The starting design was a 125-residue nanobody (VHH), modelled against a largely helical face of an insertion element IS402-like domain-containing protein from Actinomycetes.

Target sequence: MSERKPYPSDVSDEQWALIEPVITAWKDRHRSVSGHQGAYDMREIVNAILYQGRTGCQWACLPHDLPQKSATYYYFAAWRDDGTDQVIHELLRCQVRERARR

Starting nanobody: EVQLLESGGGEVQPGGSLRLSCAASGFTVSKYSMSWYRQAPGKQREWVSTINSRKSIAYAESVKGRFTISRDNAKNTLYLQMSSLRAEDTAVYYCAKLEAWFNERTLFLRANMYWGQGTLVTVKP

Structure prediction before any mutation:
Amino acid sequence: MSERKPYPSDVSDEQWALIEPVITAWKDRHRSVSGHQGAYDMREIVNAILYQGRTGCQWACLPHDLPQKSATYYYFAAWRDDGTDQVIHELLRCQVRERARR
Amino acid sequence: EVQLLESGGGEVQPGGSLRLSCAASGFTVSKYSMSWYRQAPGKQREWVSTINSRKSIAYAESVKGRFTISRDNAKNTLYLQMSSLRAEDTAVYYCAKLEAWFNERTLFLRANMYWGQGTLVTVKP
């Protein structure tokens, strides 16, 4: 298993448990497209997208211990364009609201 | 129709053990991500553990080494084996199913979380 320094933007195990089924459903629908690019660890792709979103860095400036910019941007753009990012965001937002309620 | 029925809750001494069950109907447990959550009085609902359709398992830090999630495909039932119980484990425990699917009509992915009614676990002081 490769190890890297965790970033504050990394998904928690709880968050990953929520979003992993969505990403699996997405990949099942796109198997022929993602087969060539499917070698990347999807949790790490999500971590790279979140890193960029929280830091505001340019894609070219992603840390070298995260997936390379071309792969990260591919998934970011695909999920933005088909609404998968909104499904993920709503799952995580609902979890935050649920935890905040008494 | 999806139904999740928790059982196995009760009162237990500190250091004791309980096994919670979640009998599922309307779907096959092994095909979905299944989770346990808990909610103590006056507190937020808290994630405990998840087992996904590929048998990958994760635990909240507060329960690692003490709780074990599992499932029995023949009985279509999710379990939570709890040991070394402490007062802070007192809560209503909920079984949850997360599903995601592609909606062919809207061309969007959709996701829902389904909850059981809960089973109360009380660890005596």

Numbering runs sequentially along each chain and follows no antibody scheme. All structures and outcomes here were computed rather than measured.

The nanobody's W47, T50, S33 and N52 lay along the target's helical stretch from D13 to P21. In CDR3, L98 rested on target L18 and P21, and A100 on target V22. Further along that loop, F102 and E104 met target R29, F108 lay against target D82, and L109 covered target A25, W26 and T84. Framework residues Q44 and R45 reached the target's R99 and E98.

Each mutant carried one swap in the nanobody and was compared with the incumbent, the best design up to that point.

## Mutant 1: L98->F

In the model, L98->F impaired binding to the target. The leucine had sat against target L18 and P21, whereas the phenylalanine mutant could not be placed with confidence. A rigid ring may have been too bulky for this hydrophobic patch. The starting design remained the incumbent.

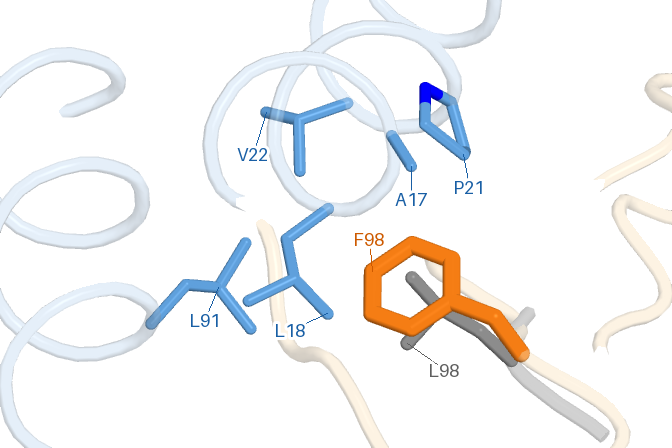
L98->F, with the old side chain in gray, the new one in orange, and target residues, including L18, P21 and L91, in blue. These views use one predicted model apiece and draw its polar contacts as dashes; a bond that most other predictions lack is treated as absent in the text.

## Mutant 2: R54->Y

For predicted binding, R54->Y in CDR2 was harmful. The arginine had been close to target R31, so removing its charge might have eased a repulsion, yet no reliable pose emerged. The starting contacts did not explain this, although the target's acidic E20 and D28 may have favored a positive side chain nearby.

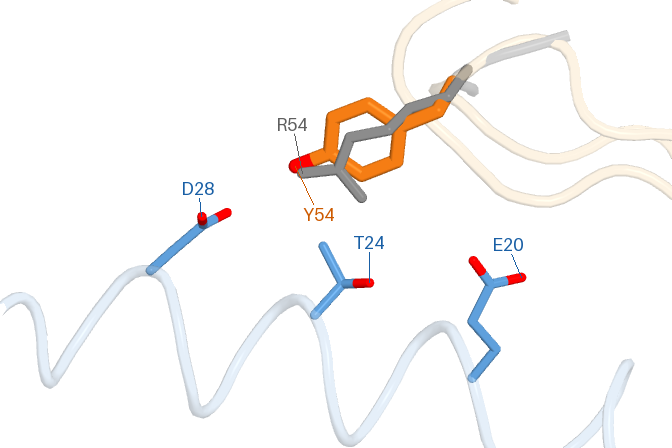
R54->Y beside target E20, T24 and D28.

## Mutant 3: L98->S

Set against the incumbent, L98->S was predicted to bind worse. Serine is small and polar, a poor substitute for the nonpolar surface that leucine had offered target L18 and P21, and the mutant's placement was uncertain. Together with the phenylalanine result, this suggested a need for a medium-sized hydrophobic residue.

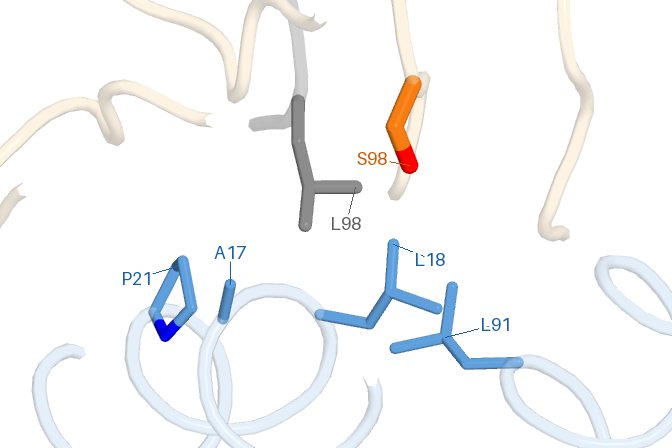
L98->S with target A17, L18, P21 and L91.

## Mutant 4: F102->T

The swap F102->T seemed to hurt modelled binding. Phenylalanine had lain against target R29, whose long chain and flat guanidinium group pair well with an aromatic face. The short, branched threonine probably could not supply that surface, though there was no dependable pose to confirm it.

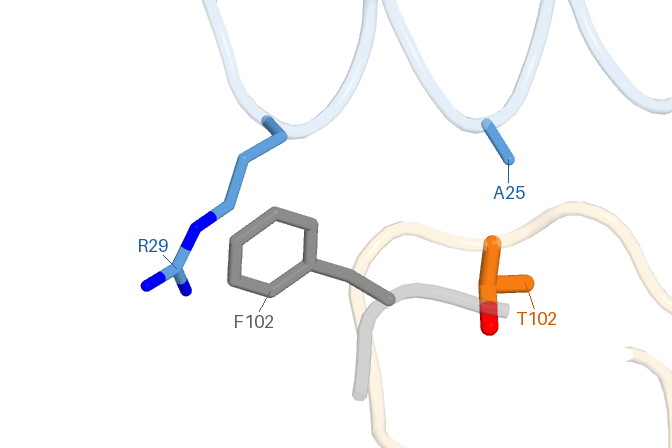
F102->T laid onto the earlier design's pose, near target A25 and R29.

## Mutant 5: A100->V

The A100->V mutant's predicted affinity increased. Alanine had reached only target V22, while valine touched both P21 and V22. Its two extra methyl groups plausibly filled spare room against the nonpolar side of the helix, with little flexibility to lose on binding. This mutant became the incumbent, and V100 was carried forward.

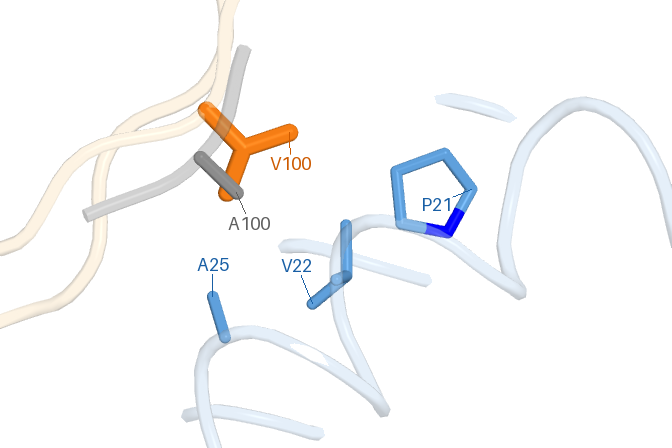
A100->V against target P21, V22 and A25.

## Mutant 6: V100->I

All told, the V100->I mutant was expected to bind more weakly. Isoleucine met the same target residues as valine, P21 and V22, but the nanobody's L98 lost its contact with target L18. One additional carbon may have been enough to nudge the neighboring packing out of place.

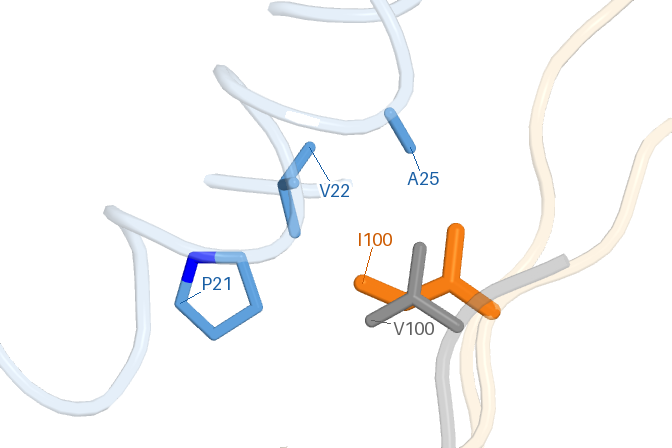
V100->I alongside target P21, V22 and A25.

## Mutant 7: V100->F

According to the model, V100->F severely impaired binding. Valine's fit against target P21 and V22 gave way to a complex with no trustworthy arrangement. The series implied a narrow size window, with alanine too small, isoleucine too large and phenylalanine far too large. Valine stayed.

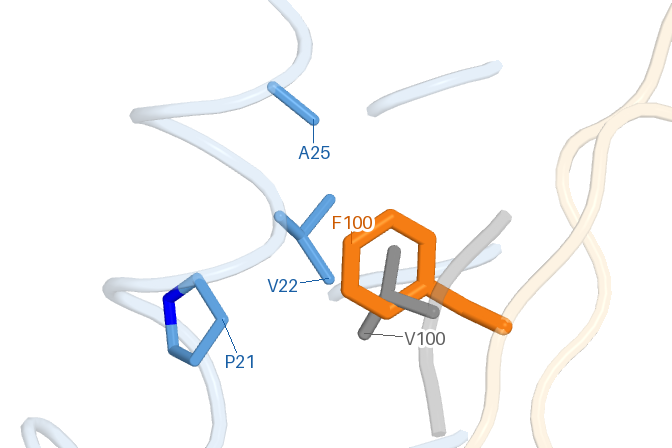
V100->F with target P21, V22 and A25.

## Mutant 8: E104->Q

For computed binding, E104->Q was essentially inconsequential. The glutamate had formed a salt bridge with target R29 in the starting design, but only grazed it in the incumbent. Glutamine, similar in shape but neutral, made no consistent target contact. The charge apparently contributed little in this setting, and the swap was not kept.

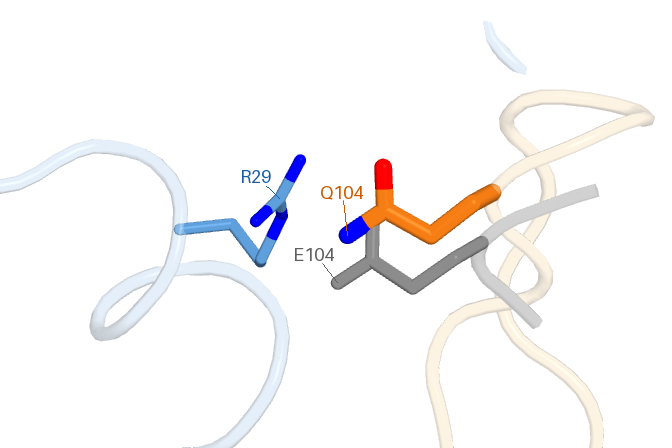
E104->Q near target R29.

## Mutant 9: M113->V

Compared with the incumbent, M113->V came out worse in the prediction. This CDR3 methionine had brushed target L18 and R99. Valine only skimmed target L91, which the nanobody's L98 now also contacted. Such light contacts did not account for the decline.

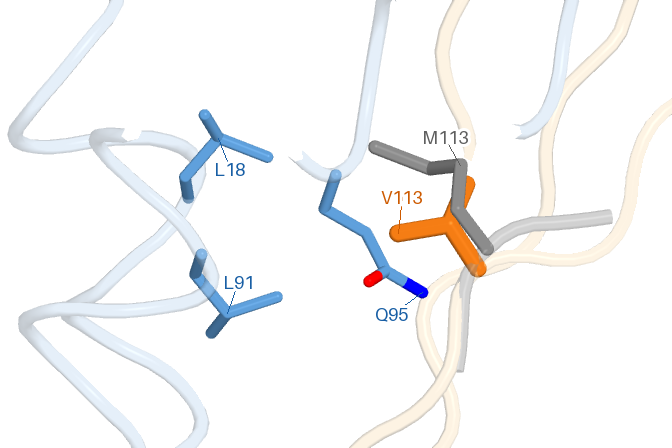
M113->V among target L18, L91 and Q95.

## Mutant 10: N52->I

The CDR2 swap N52->I appeared to weaken predicted binding. Asparagine had hydrogen-bonded to target E20, and isoleucine could only lean against it. The nanobody's L98 gained contact with target L91, but its R54 lost two interactions present in the incumbent, a salt bridge to target E20 and a hydrogen bond to target T24. Depriving that carboxylate of its polar partners was the likely cost.

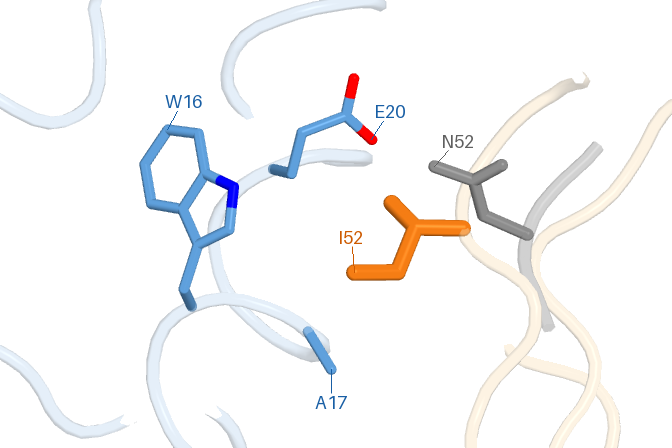
N52->I beside target W16, A17 and E20.

## Mutant 11: N112->W

With N112->W, computed affinity decreased. Tryptophan settled against target R99, which asparagine had scarcely reached, but the nanobody's R54 again lost its links to target E20 and T24. A local gain in CDR3 may thus have been outweighed by changes elsewhere, a reason to inspect the whole interface after any swap.

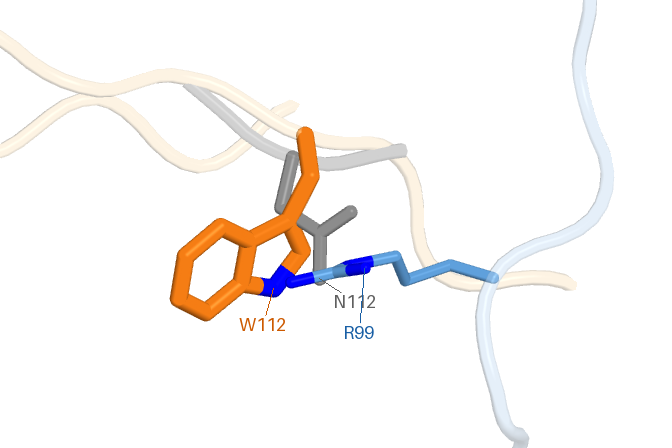
N112->W next to target R99.

## Mutant 12: F102->G

Overall, the F102->G mutant was modelled as a weaker binder. Glycine kept only a trace of the ring's contact with target R29. The backbone of the nanobody's N103 gained a hydrogen bond to that arginine, and its L98 picked up target L91, but these did not compensate. As with threonine, the missing ring probably mattered, and glycine may also have loosened the loop.

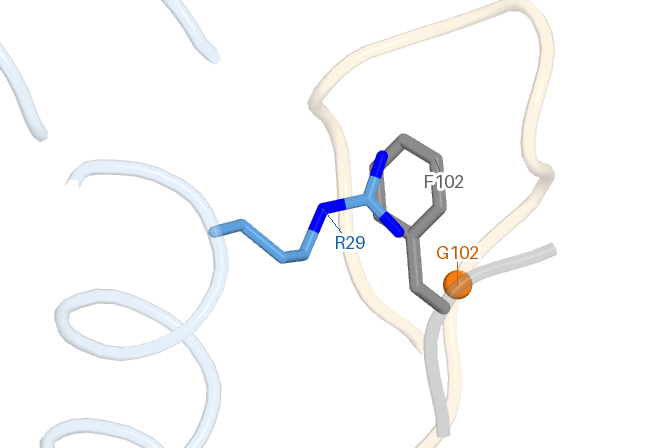
F102->G shown with target R29.

## Mutant 13: M113->E

In the calculations, M113->E greatly impaired binding. Methionine had made only glancing contact with target L18 and R99, yet the glutamate mutant had no convincing pose. A negative charge may have been poorly tolerated near the target's hydrophobic L18 and acidic E98. Since valine also fell short, both methionine's length and its nonpolar character may have counted.

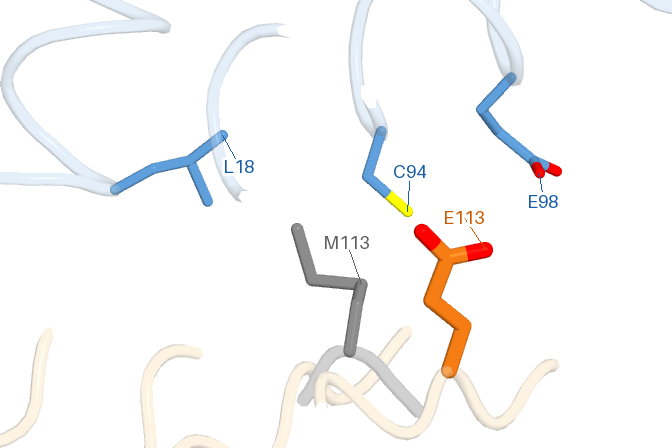
M113->E with target L18, C94 and E98.

## Mutant 14: L109->Y

For modelled binding, L109->Y was detrimental. Tyrosine kept leucine's contacts with target A25 and W26 and added R29. Meanwhile, the nanobody's R54 traded its bonds to target E20 and T24 for a salt bridge with target D28. The tyrosine hydroxyl gained no hydrogen bond to the target, so it may have sat unsatisfied in a partly nonpolar site.

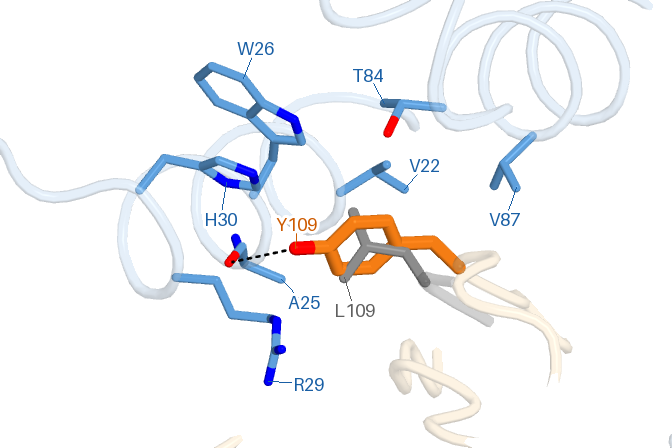
L109->Y among target residues including A25, W26 and R29.

## Mutant 15: L109->Q

Relative to the incumbent, L109->Q had worse predicted binding. Glutamine hydrogen-bonded to target R29 and touched target V87, but gave up leucine's packing against target A25 and W26. The nanobody's R54 again moved from target E20 and T24 to D28. The new polar bond was apparently a poor exchange for hydrophobic cover.

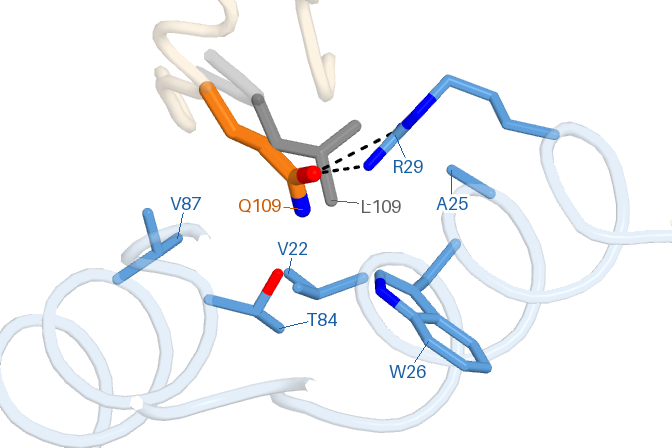
L109->Q with target residues including A25, W26, R29 and V87.

## Mutant 16: F102->H

The swap F102->H looked about neutral for computed binding. Histidine lay against target R29 as phenylalanine had, and also hydrogen-bonded to it. Alongside the threonine and glycine results, this suggested that a flat ring was the useful feature. With no clear gain, the incumbent kept F102.

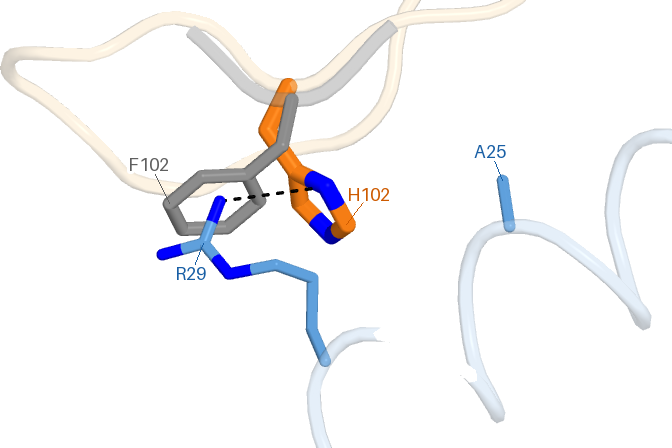
F102->H beside target A25 and R29.

## Mutant 17: L109->W

The L109->W mutant's predicted affinity rose. Tryptophan retained target A25 and W26 and extended to R29, D82 and T84. It also hydrogen-bonded to target D82, both through its side chain and backbone to backbone. The pose shifted: the nanobody's L98 exchanged target L18 for L91, and its R54 lost the bonds to target E20 and T24.

The indole seemed to combine broad hydrophobic cover with a well-placed hydrogen-bond donor, as neither tyrosine nor glutamine had. Those mutants had lost the same R54 bonds, so that loss alone did not decide an outcome. The design with V100 and W109 became the incumbent.

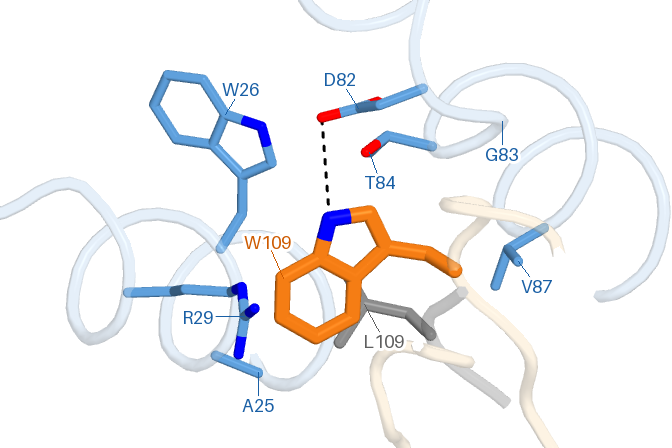
L109->W among target residues including A25, W26, R29, D82 and T84.

## Mutant 18: F108->R

On balance, the F108->R mutant was predicted to bind more strongly. Phenylalanine had rested on target D82 and G83, while arginine contacted only D82. A positive charge plausibly suited the target's acidic D81 and D82, but no salt bridge appeared, so the contacts left the gain unexplained. R108 joined V100 and W109 in the incumbent.

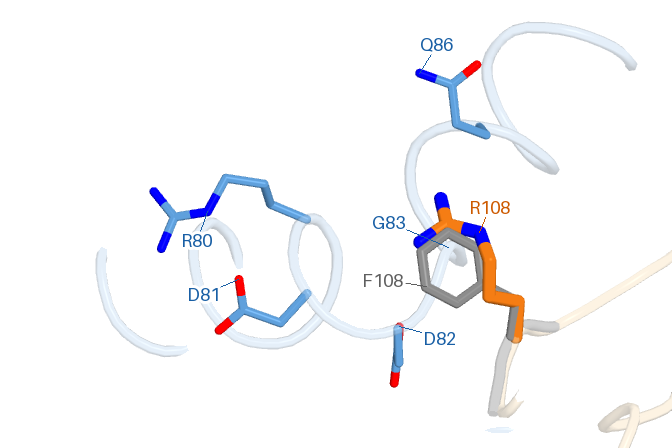
F108->R near target R80, D81, D82, G83 and Q86.

## Mutant 19: L98->F

Modelled in this incumbent, L98->F impaired binding. Phenylalanine kept leucine's contacts with target P21 and L91 and added V22, but the pose moved. The nanobody's R108 gained a hydrogen bond to target Q86, while its V100 lost contact with target A25. The ring probably crowded the neighboring packing, in keeping with its effect on the starting design. Leucine was retained.

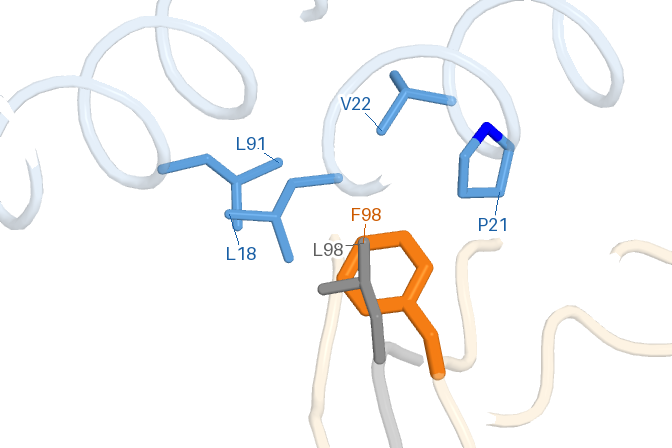
L98->F against target L18, P21, V22 and L91.

## The final design

The best design overall was mutant 18, which carried A100->V, F108->R and L109->W. Its predicted binding was far better than that of the starting design, and confidence in its modelled interface was moderate.

Final nanobody: EVQLLESGGGEVQPGGSLRLSCAASGFTVSKYSMSWYRQAPGKQREWVSTINSRKSIAYAESVKGRFTISRDNAKNTLYLQMSSLRAEDTAVYYCAKLEVWFNERTLRWRANMYWGQGTLVTVKP

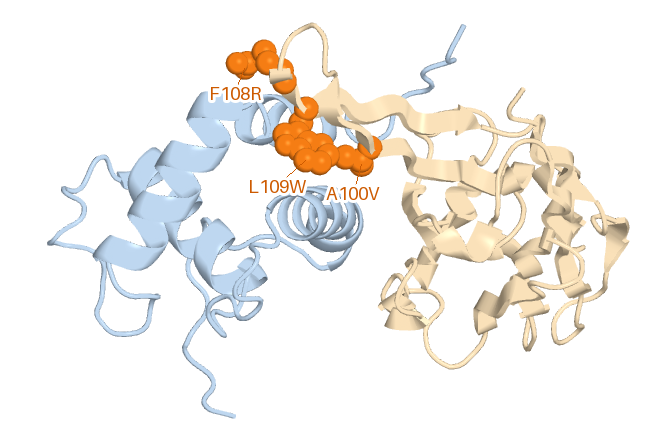
The whole final complex, with the target in pale blue, the nanobody in pale orange and the side chains that differ from the start as orange spheres.

## What this target wants from a binder

The predictions favored a CDR3 with closely sized hydrophobic side chains: leucine at 98 against target P21 and L91, valine at 100 against target V22 and A25, and tryptophan at 109 spanning from target A25 and W26 to D82 and T84. They also favored phenylalanine or histidine at 102 against target R29, arginine at 108 beside target D82, and methionine at 113. The charge at 104 appeared dispensable where it was tested.

In CDR2, the preferred residues were polar, with N52 hydrogen-bonding to target E20 and R54 ending in a salt bridge with target D28. Further support came from positions that were never varied, including the nanobody's W47 on target D13, E14 and A17, its Y37 and W115 on the target loop around V96, and its E99 paired with target R101.

The predictions disfavored extra bulk at nanobody positions 98, 100 and 112, serine at 98, loss of the ring at 102, isoleucine at 52, tyrosine at 54, and tyrosine or glutamine at 109. Valine at 113 also fared worse, and the heaviest penalties fell on glutamate there and on phenylalanine at 100. An added contact was no guarantee of better predicted binding, which seemed to depend on side chains matching their sites in both size and polarity.